# Designing a nanobody against a mobilization protein

The target was a mobilization protein from Gammaproteobacteria.

Target sequence: MTKLQKELEDRLEKLLANRESLLAEIKQVRSAVLDDNPKKHKWLTKMIDDVEELDKYITQHQNRIAGIQQRQKLADNRIKRKQDTKRKILLGAMLEKWIEDKKIDKQIVASGLDDFLIRDSDKDLFNDFFNKESRSKK

Starting nanobody, numbered sequentially along the chain: QVQLVESGGGLVQAGGSLRLSCAASGSISRIGKMGWYRQAPGKERELVAAINLQIGDTYYADSVKGRFTISRDNAKNTVYLQMNSLKPEDTAVYYCAARDMKNFELYWGQGTQVTVSS

In silico complex, binder last:
């Protein structure tokens, strides 16, 4: 993957350099277009055609590089999202353990969640959670 | 890879003539154009003459038109630049160039000095 991308980028660099040299030729020939020489017009037309052909190769390489970069970005984003999700689950599990072990006041956590959560459906997820421990004491 | 070897440069008096040769060799996929560039001290390299090997058309810079002639031999690997009526302003290093028509890469020779004394 990285090796292929480097090879494509190296080829693209060479194609762009070749394009510059071809454009330099066109500039020199075009400066003589004002003398209305049909042979210079034909030569100029061929060079323009050559640039168009070269541009097809450049576009092909650019598209391949962009595809590789997009796939790499999507893969990296998936890994990051999985790690973020796991981190949140572990923090939640630690908080539940701290509540069970009475290392933190359960009512402070319940009050904090009530202030933090906006949607009623989210608040409903915790209706029985905090009441469960008080029932087990009876 | 393409190798280009120039020959035929030297010192000549104004009004004189020189013939440059460029032999191409190597394992390239396709050469479709060959030509001659020149570079005088302190100036940019400029295209002097070129031949399209696929269609036979030639190009000459205005400064050399009528005095210089580019040609090829039947072996298809050698081009010549016949330089007549040379002027001091023709003094430069002359480079042979070849363009691969598959990827448009431009290959260069090492150059040959042409000096025209007044």

All structures and binding effects described here are model predictions, not experimental findings.

## 1. R99K

R99K, in the binder's CDR3, lowered predicted affinity. The arginine had hydrogen-bonded to target S21, packed against L22 and formed a salt bridge with E25. Lysine kept the charge but yielded no reliable pose, suggesting that charge alone could not replace arginine's broad guanidinium group.

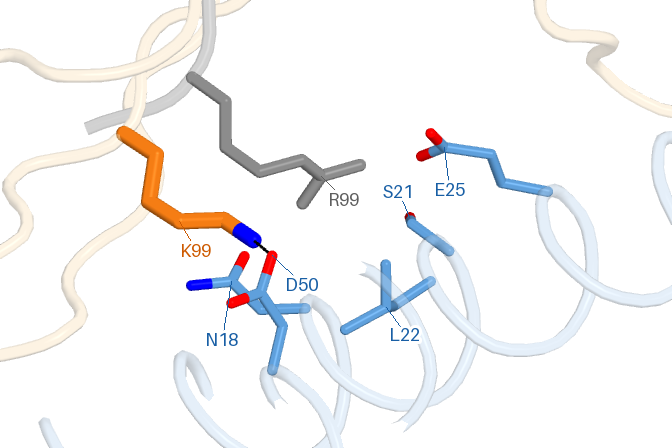
R99K near target S21, L22 and E25, with the old side chain gray, the new one orange and target residues blue. Throughout, dashed lines are the polar contacts of just the one model drawn; the description keeps to bonds found in a majority of the models.

## 2. F104K

The CDR3 substitution F104K was computed to be unfavorable. Phenylalanine had rested against target D50, E53 and L54. Although lysine might have been expected to suit the acidic residues, the variant could not be placed with confidence.

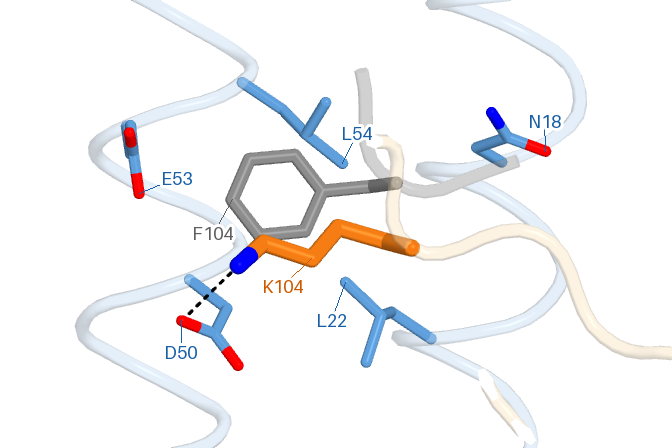
F104K beside target D50, E53 and L54.

## 3. Y59H

Y59H, in CDR2, underperformed in silico. Tyrosine had packed against target V29 and W43, whereas histidine left the binding mode uncertain. Its more polar ring may have been a poor partner for this hydrophobic patch.

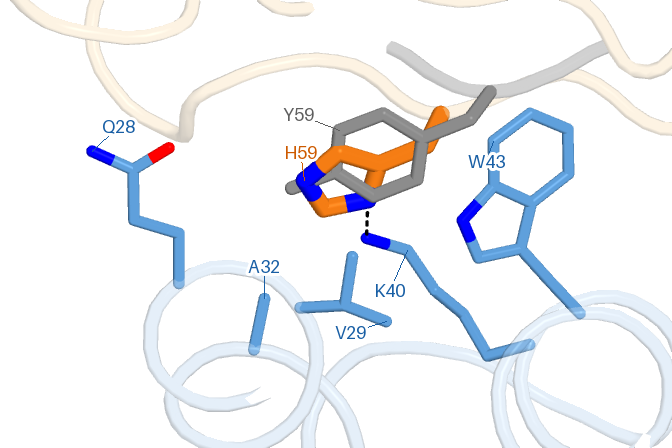
Y59H with target V29 and W43.

## 4. F104G

F104G was predicted to be harmless, and the parent sequence was retained. Glycine gave up the ring's packing and only grazed target N18 and L54. Its CDR3 neighbors may have compensated: binder N103 now packed against target Y57, and binder E105 hydrogen-bonded to N18.

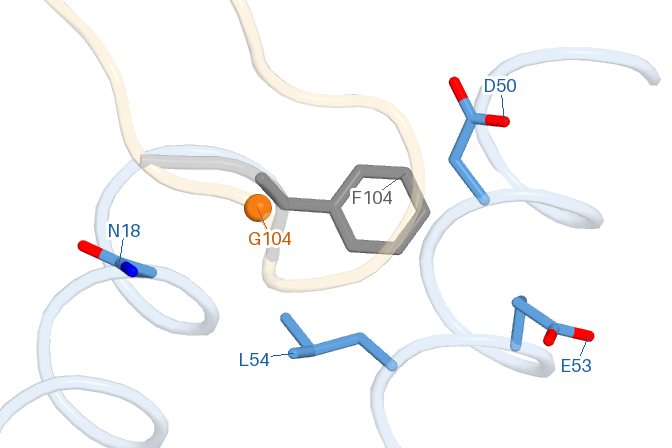
F104G near target N18, D50, E53 and L54.

## 5. I28T

With I28T, in CDR1, predicted affinity was higher, and this variant became the parent sequence. Neither isoleucine nor the smaller, more polar threonine touched the target consistently, so the contacts did not explain the gain.

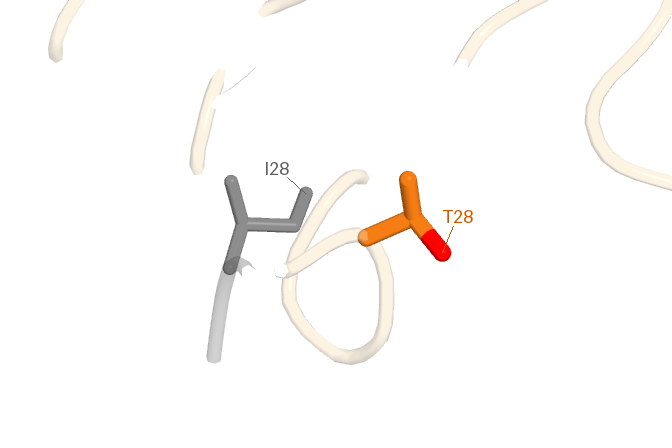
I28T, with the old binder overlaid on the new pose and no target residue close enough to draw.

## 6. D57F

D57F, in CDR2, was predicted to be harmful. Aspartate had packed against target W43, and phenylalanine reached K39 as well. Elsewhere, binder D62 gained contact with target A32 and escaped the like charge of D35 but lost a salt bridge to K40, while binder F104 lost its packing on L22. The bulky ring may have shifted the interface at a net cost.

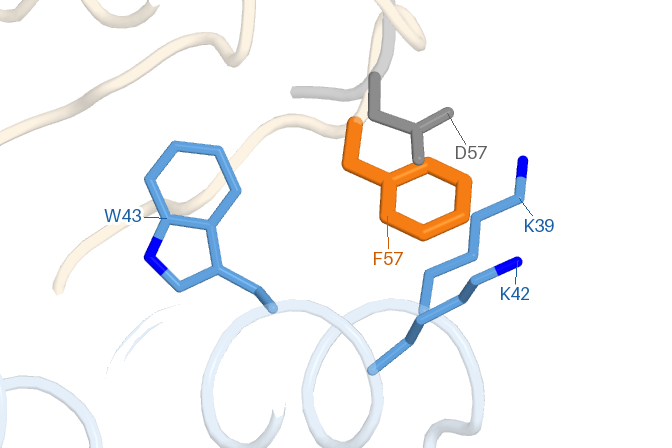
D57F among target K39, K42 and W43.

## 7. R99Q

R99Q left predicted affinity essentially unchanged and was not adopted. Glutamine lost the bonds to target S21 and E25 and only brushed L22, while binder L47 lost contact with E25. In CDR2, however, binder Q54 packed against and hydrogen-bonded to target K46, and I55 made a backbone hydrogen bond with K42, possibly offsetting the losses.

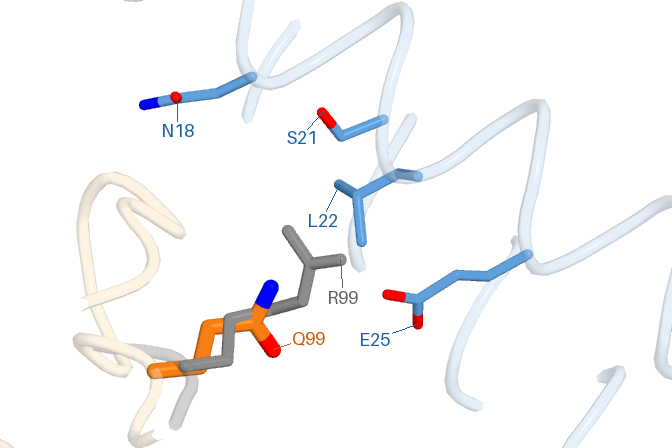
R99Q facing target S21, L22 and E25.

## 8. K33R

The CDR1 substitution K33R was computed to be neutral, so lysine stayed. Both residues paired with target E25 and packed against W43. Arginine added a salt bridge to D50 without evident benefit.

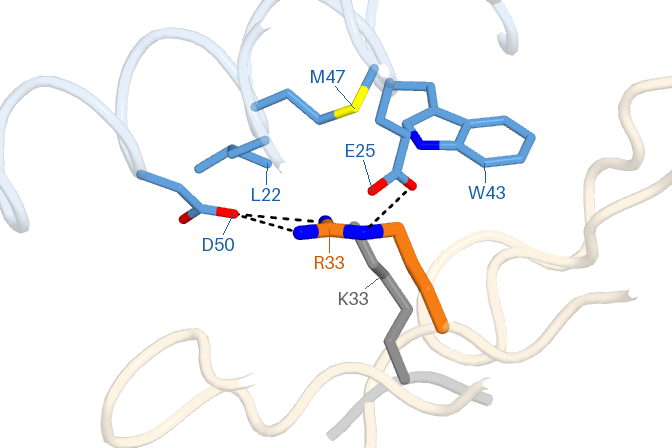
K33R with target E25, W43 and D50.

## 9. T58I

T58I, in CDR2, performed about as well as the parent sequence in silico and was set aside. Both side chains only skimmed target W43, so the added hydrophobicity probably had little surface to act on.

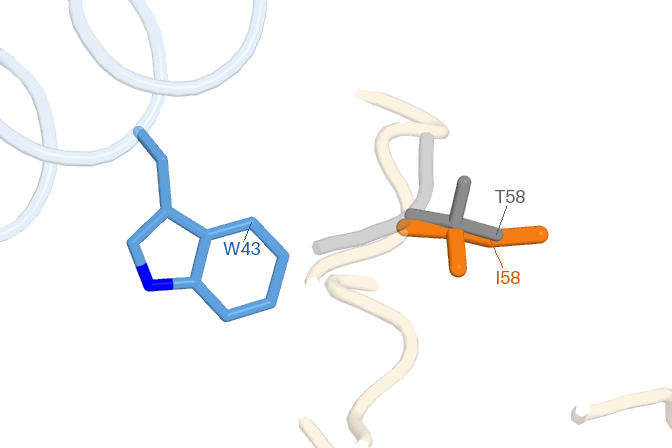
T58I next to target W43.

## 10. R99P

Predicted affinity was far lower with R99P. No dependable pose emerged once arginine's contacts with target S21, L22 and E25 were removed. Since glutamine had been tolerated, proline probably imposed a further cost by restricting the CDR3 backbone and removing its amide hydrogen.

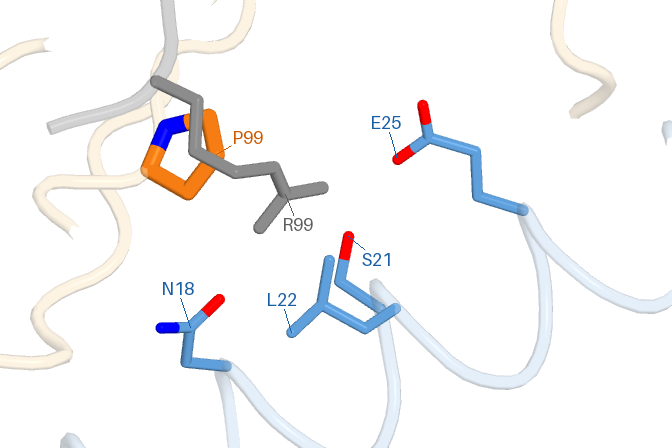
R99P near target S21, L22 and E25.

## 11. N103D

N103D, in CDR3, was predicted to be helpful and joined I28T in the parent sequence. The backbone hydrogen bond with target N18 persisted. Elsewhere, binder D57 gained packing against target K42, and binder K65 no longer lay near the like charge of K40. These distant adjustments may have contributed, but the new carboxylate itself gained no partner.

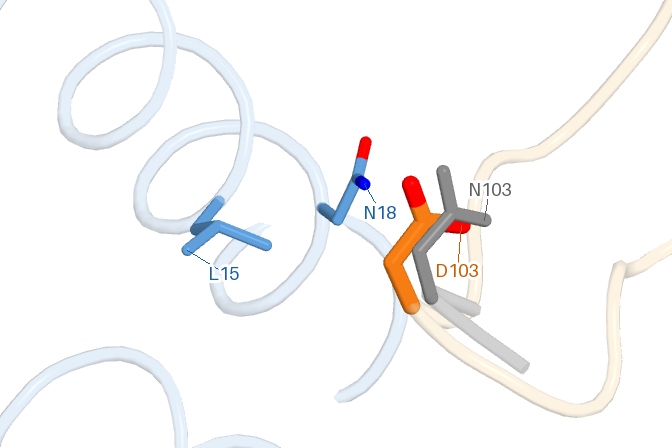
N103D beside target L15 and N18.

## 12. L106S

L106S, in CDR3, was computed to be unfavorable. Leucine had lightly touched target N18 and S21, and serine grazed only N18. Binder D103 gained packing against target Y57, but binder K33 lost its salt bridge to E25, so the cost may have been indirect.

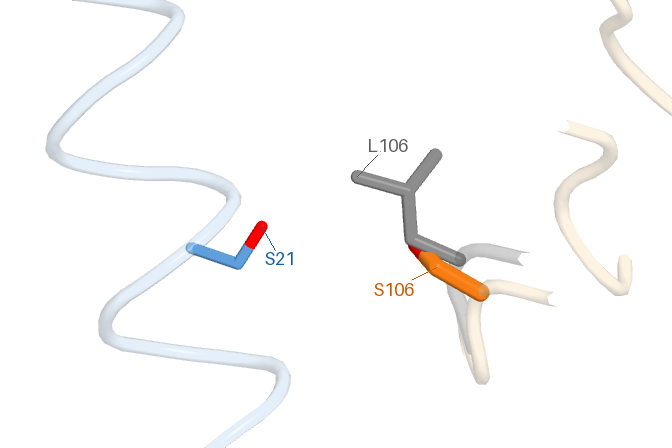
L106S near target S21.

## 13. K33R

In the parent sequence carrying N103D, K33R was predicted to be harmless but was not kept. Lysine already paired with target E25 and D50 and packed against W43. Arginine reproduced these contacts, suggesting that either long, positive side chain suited the site.

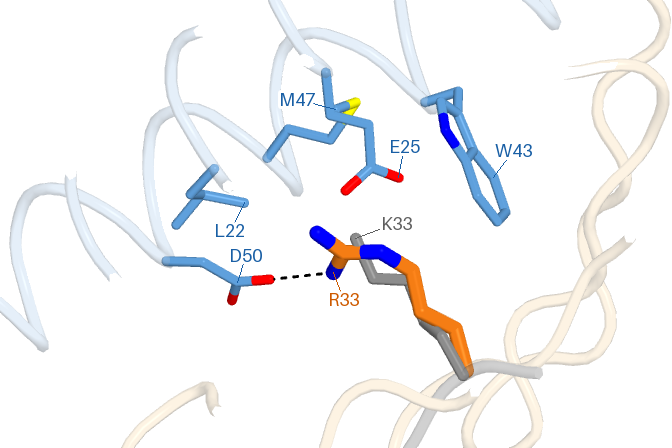
K33R among target E25, W43 and D50.

## 14. F104V

F104V underperformed by a wide margin in silico. Phenylalanine had covered target L22, D50, E53 and L54, whereas valine gave no trustworthy pose. Lost bulk alone was an unlikely explanation, because glycine had been tolerated in an earlier background. Valine's branching near the backbone may have hindered a rearrangement that glycine allowed.

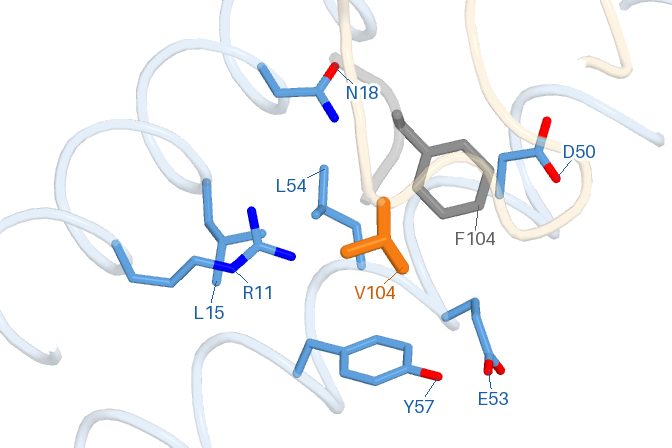
F104V with target D50, E53, L54 and Y57.

## 15. D103E

D103E made little difference to predicted affinity, and aspartate was retained. The longer glutamate kept the backbone hydrogen bond with target N18, formed a salt bridge with R11 and packed against L15 and Y57. Binder K102 also reached Y57. The cost of ordering flexible side chains may have canceled these gains.

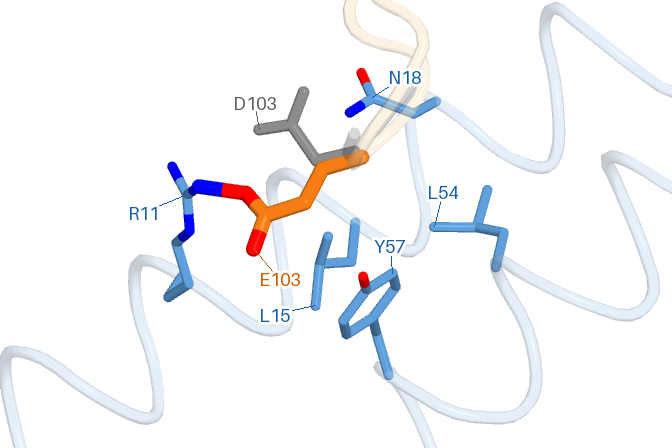
D103E near target R11, L15, N18 and Y57.

## 16. Y59I

Y59I outperformed the parent sequence in silico and was carried forward. Tyrosine had packed against target V29, K40 and W43, while isoleucine packed against V33 and W43. Binder L47 moved from target E25 to V29, and binder D57 lost its packing on K42. New backbone hydrogen bonds joined binder R45 to target Q28 and binder D62 to A32. A compact side chain, nonpolar unlike histidine, may have let these framework residues settle closer.

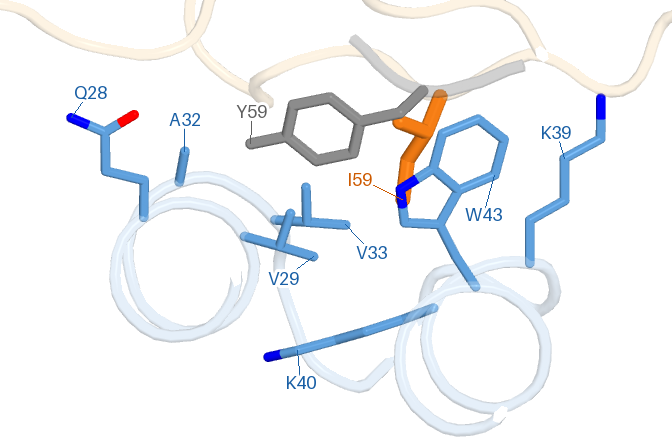
Y59I with target V29, V33, K40 and W43.

## 17. R99K

R99K was computed to be strongly unfavorable in the updated parent sequence. Arginine had hydrogen-bonded to both the side chain and backbone of target S21 while engaging L22 and E25. Lysine again left the pose unresolved, perhaps because it could neither reproduce this network nor permit the alternative contacts seen with glutamine.

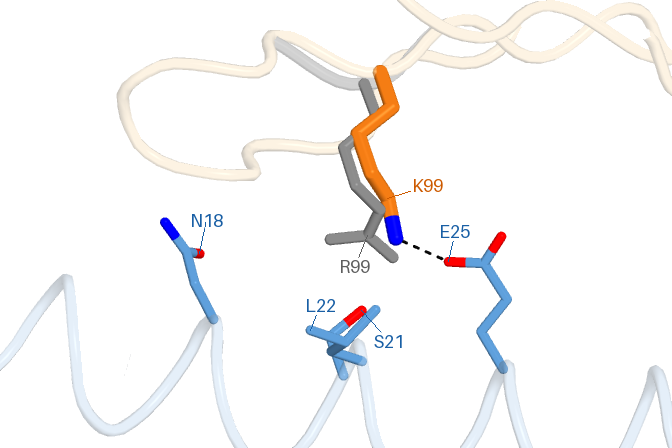
R99K facing target S21, L22 and E25.

## 18. L106S

L106S was predicted to be harmless in this background and was not adopted. Serine hydrogen-bonded to target S21, which leucine had only brushed, and binder Y37 gained a hydrogen bond to E25. The contrast with the earlier L106S variant suggested that its effect depended on the surrounding interface.

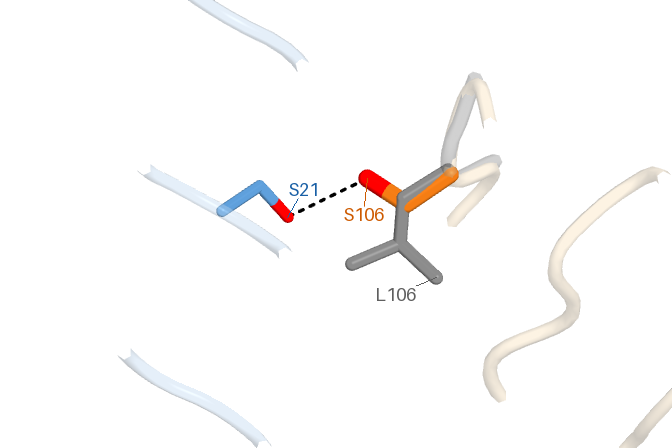
L106S beside target S21.

## What the predictions favored

The best design carried I28T/Y59I/N103D. Its predicted affinity was far higher than that of the starting nanobody, although the modelled interface was only moderately confident.

Final sequence: QVQLVESGGGLVQAGGSLRLSCAASGSTSRIGKMGWYRQAPGKERELVAAINLQIGDTIYADSVKGRFTISRDNAKNTVYLQMNSLKPEDTAVYYCAARDMKDFELYWGQGTQVTVSS

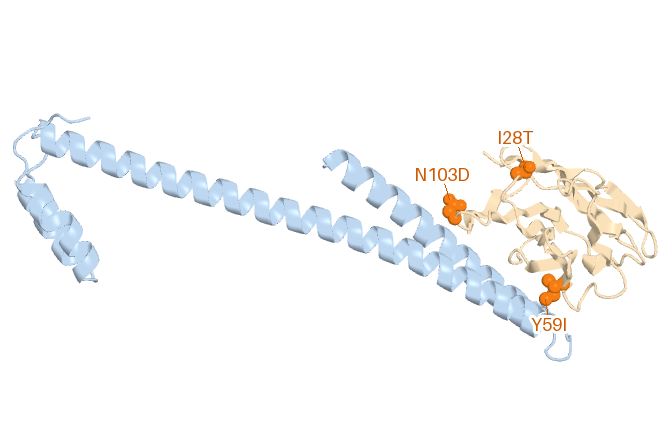
The final complex, with the target pale blue, the binder pale orange and side chains that differ from the start as orange spheres.

The predictions favored nonpolar packing around target W43 and V33, with isoleucine at binder position 59 preferred to tyrosine, and tyrosine to histidine. Binder A50 and N52 also lay against W43, and L47 covered V29. Charges bordered this patch: lysine or arginine at binder position 33 paired with target E25, and binder D57 paired with K42.

In CDR3, the favored arrangement had arginine at 99 engaging target S21, L22 and E25, and phenylalanine at 104 covering L22, D50, E53 and L54. Glutamine at 99 and glycine at 104 were tolerated, but only alongside new contacts elsewhere. An acidic residue suited position 103, whose backbone bonded to target N18, and binder E105 paired with target K14. Threonine was preferred at 28 for reasons the contacts did not reveal.

The predictions argued against lysine or proline at binder position 99, lysine or valine at 104, histidine at 59 and phenylalanine at 57, while serine at 106 was neutral at best. Extra contacts alone did not reliably raise predicted affinity, so each substitution was best judged by its effect on the whole interface.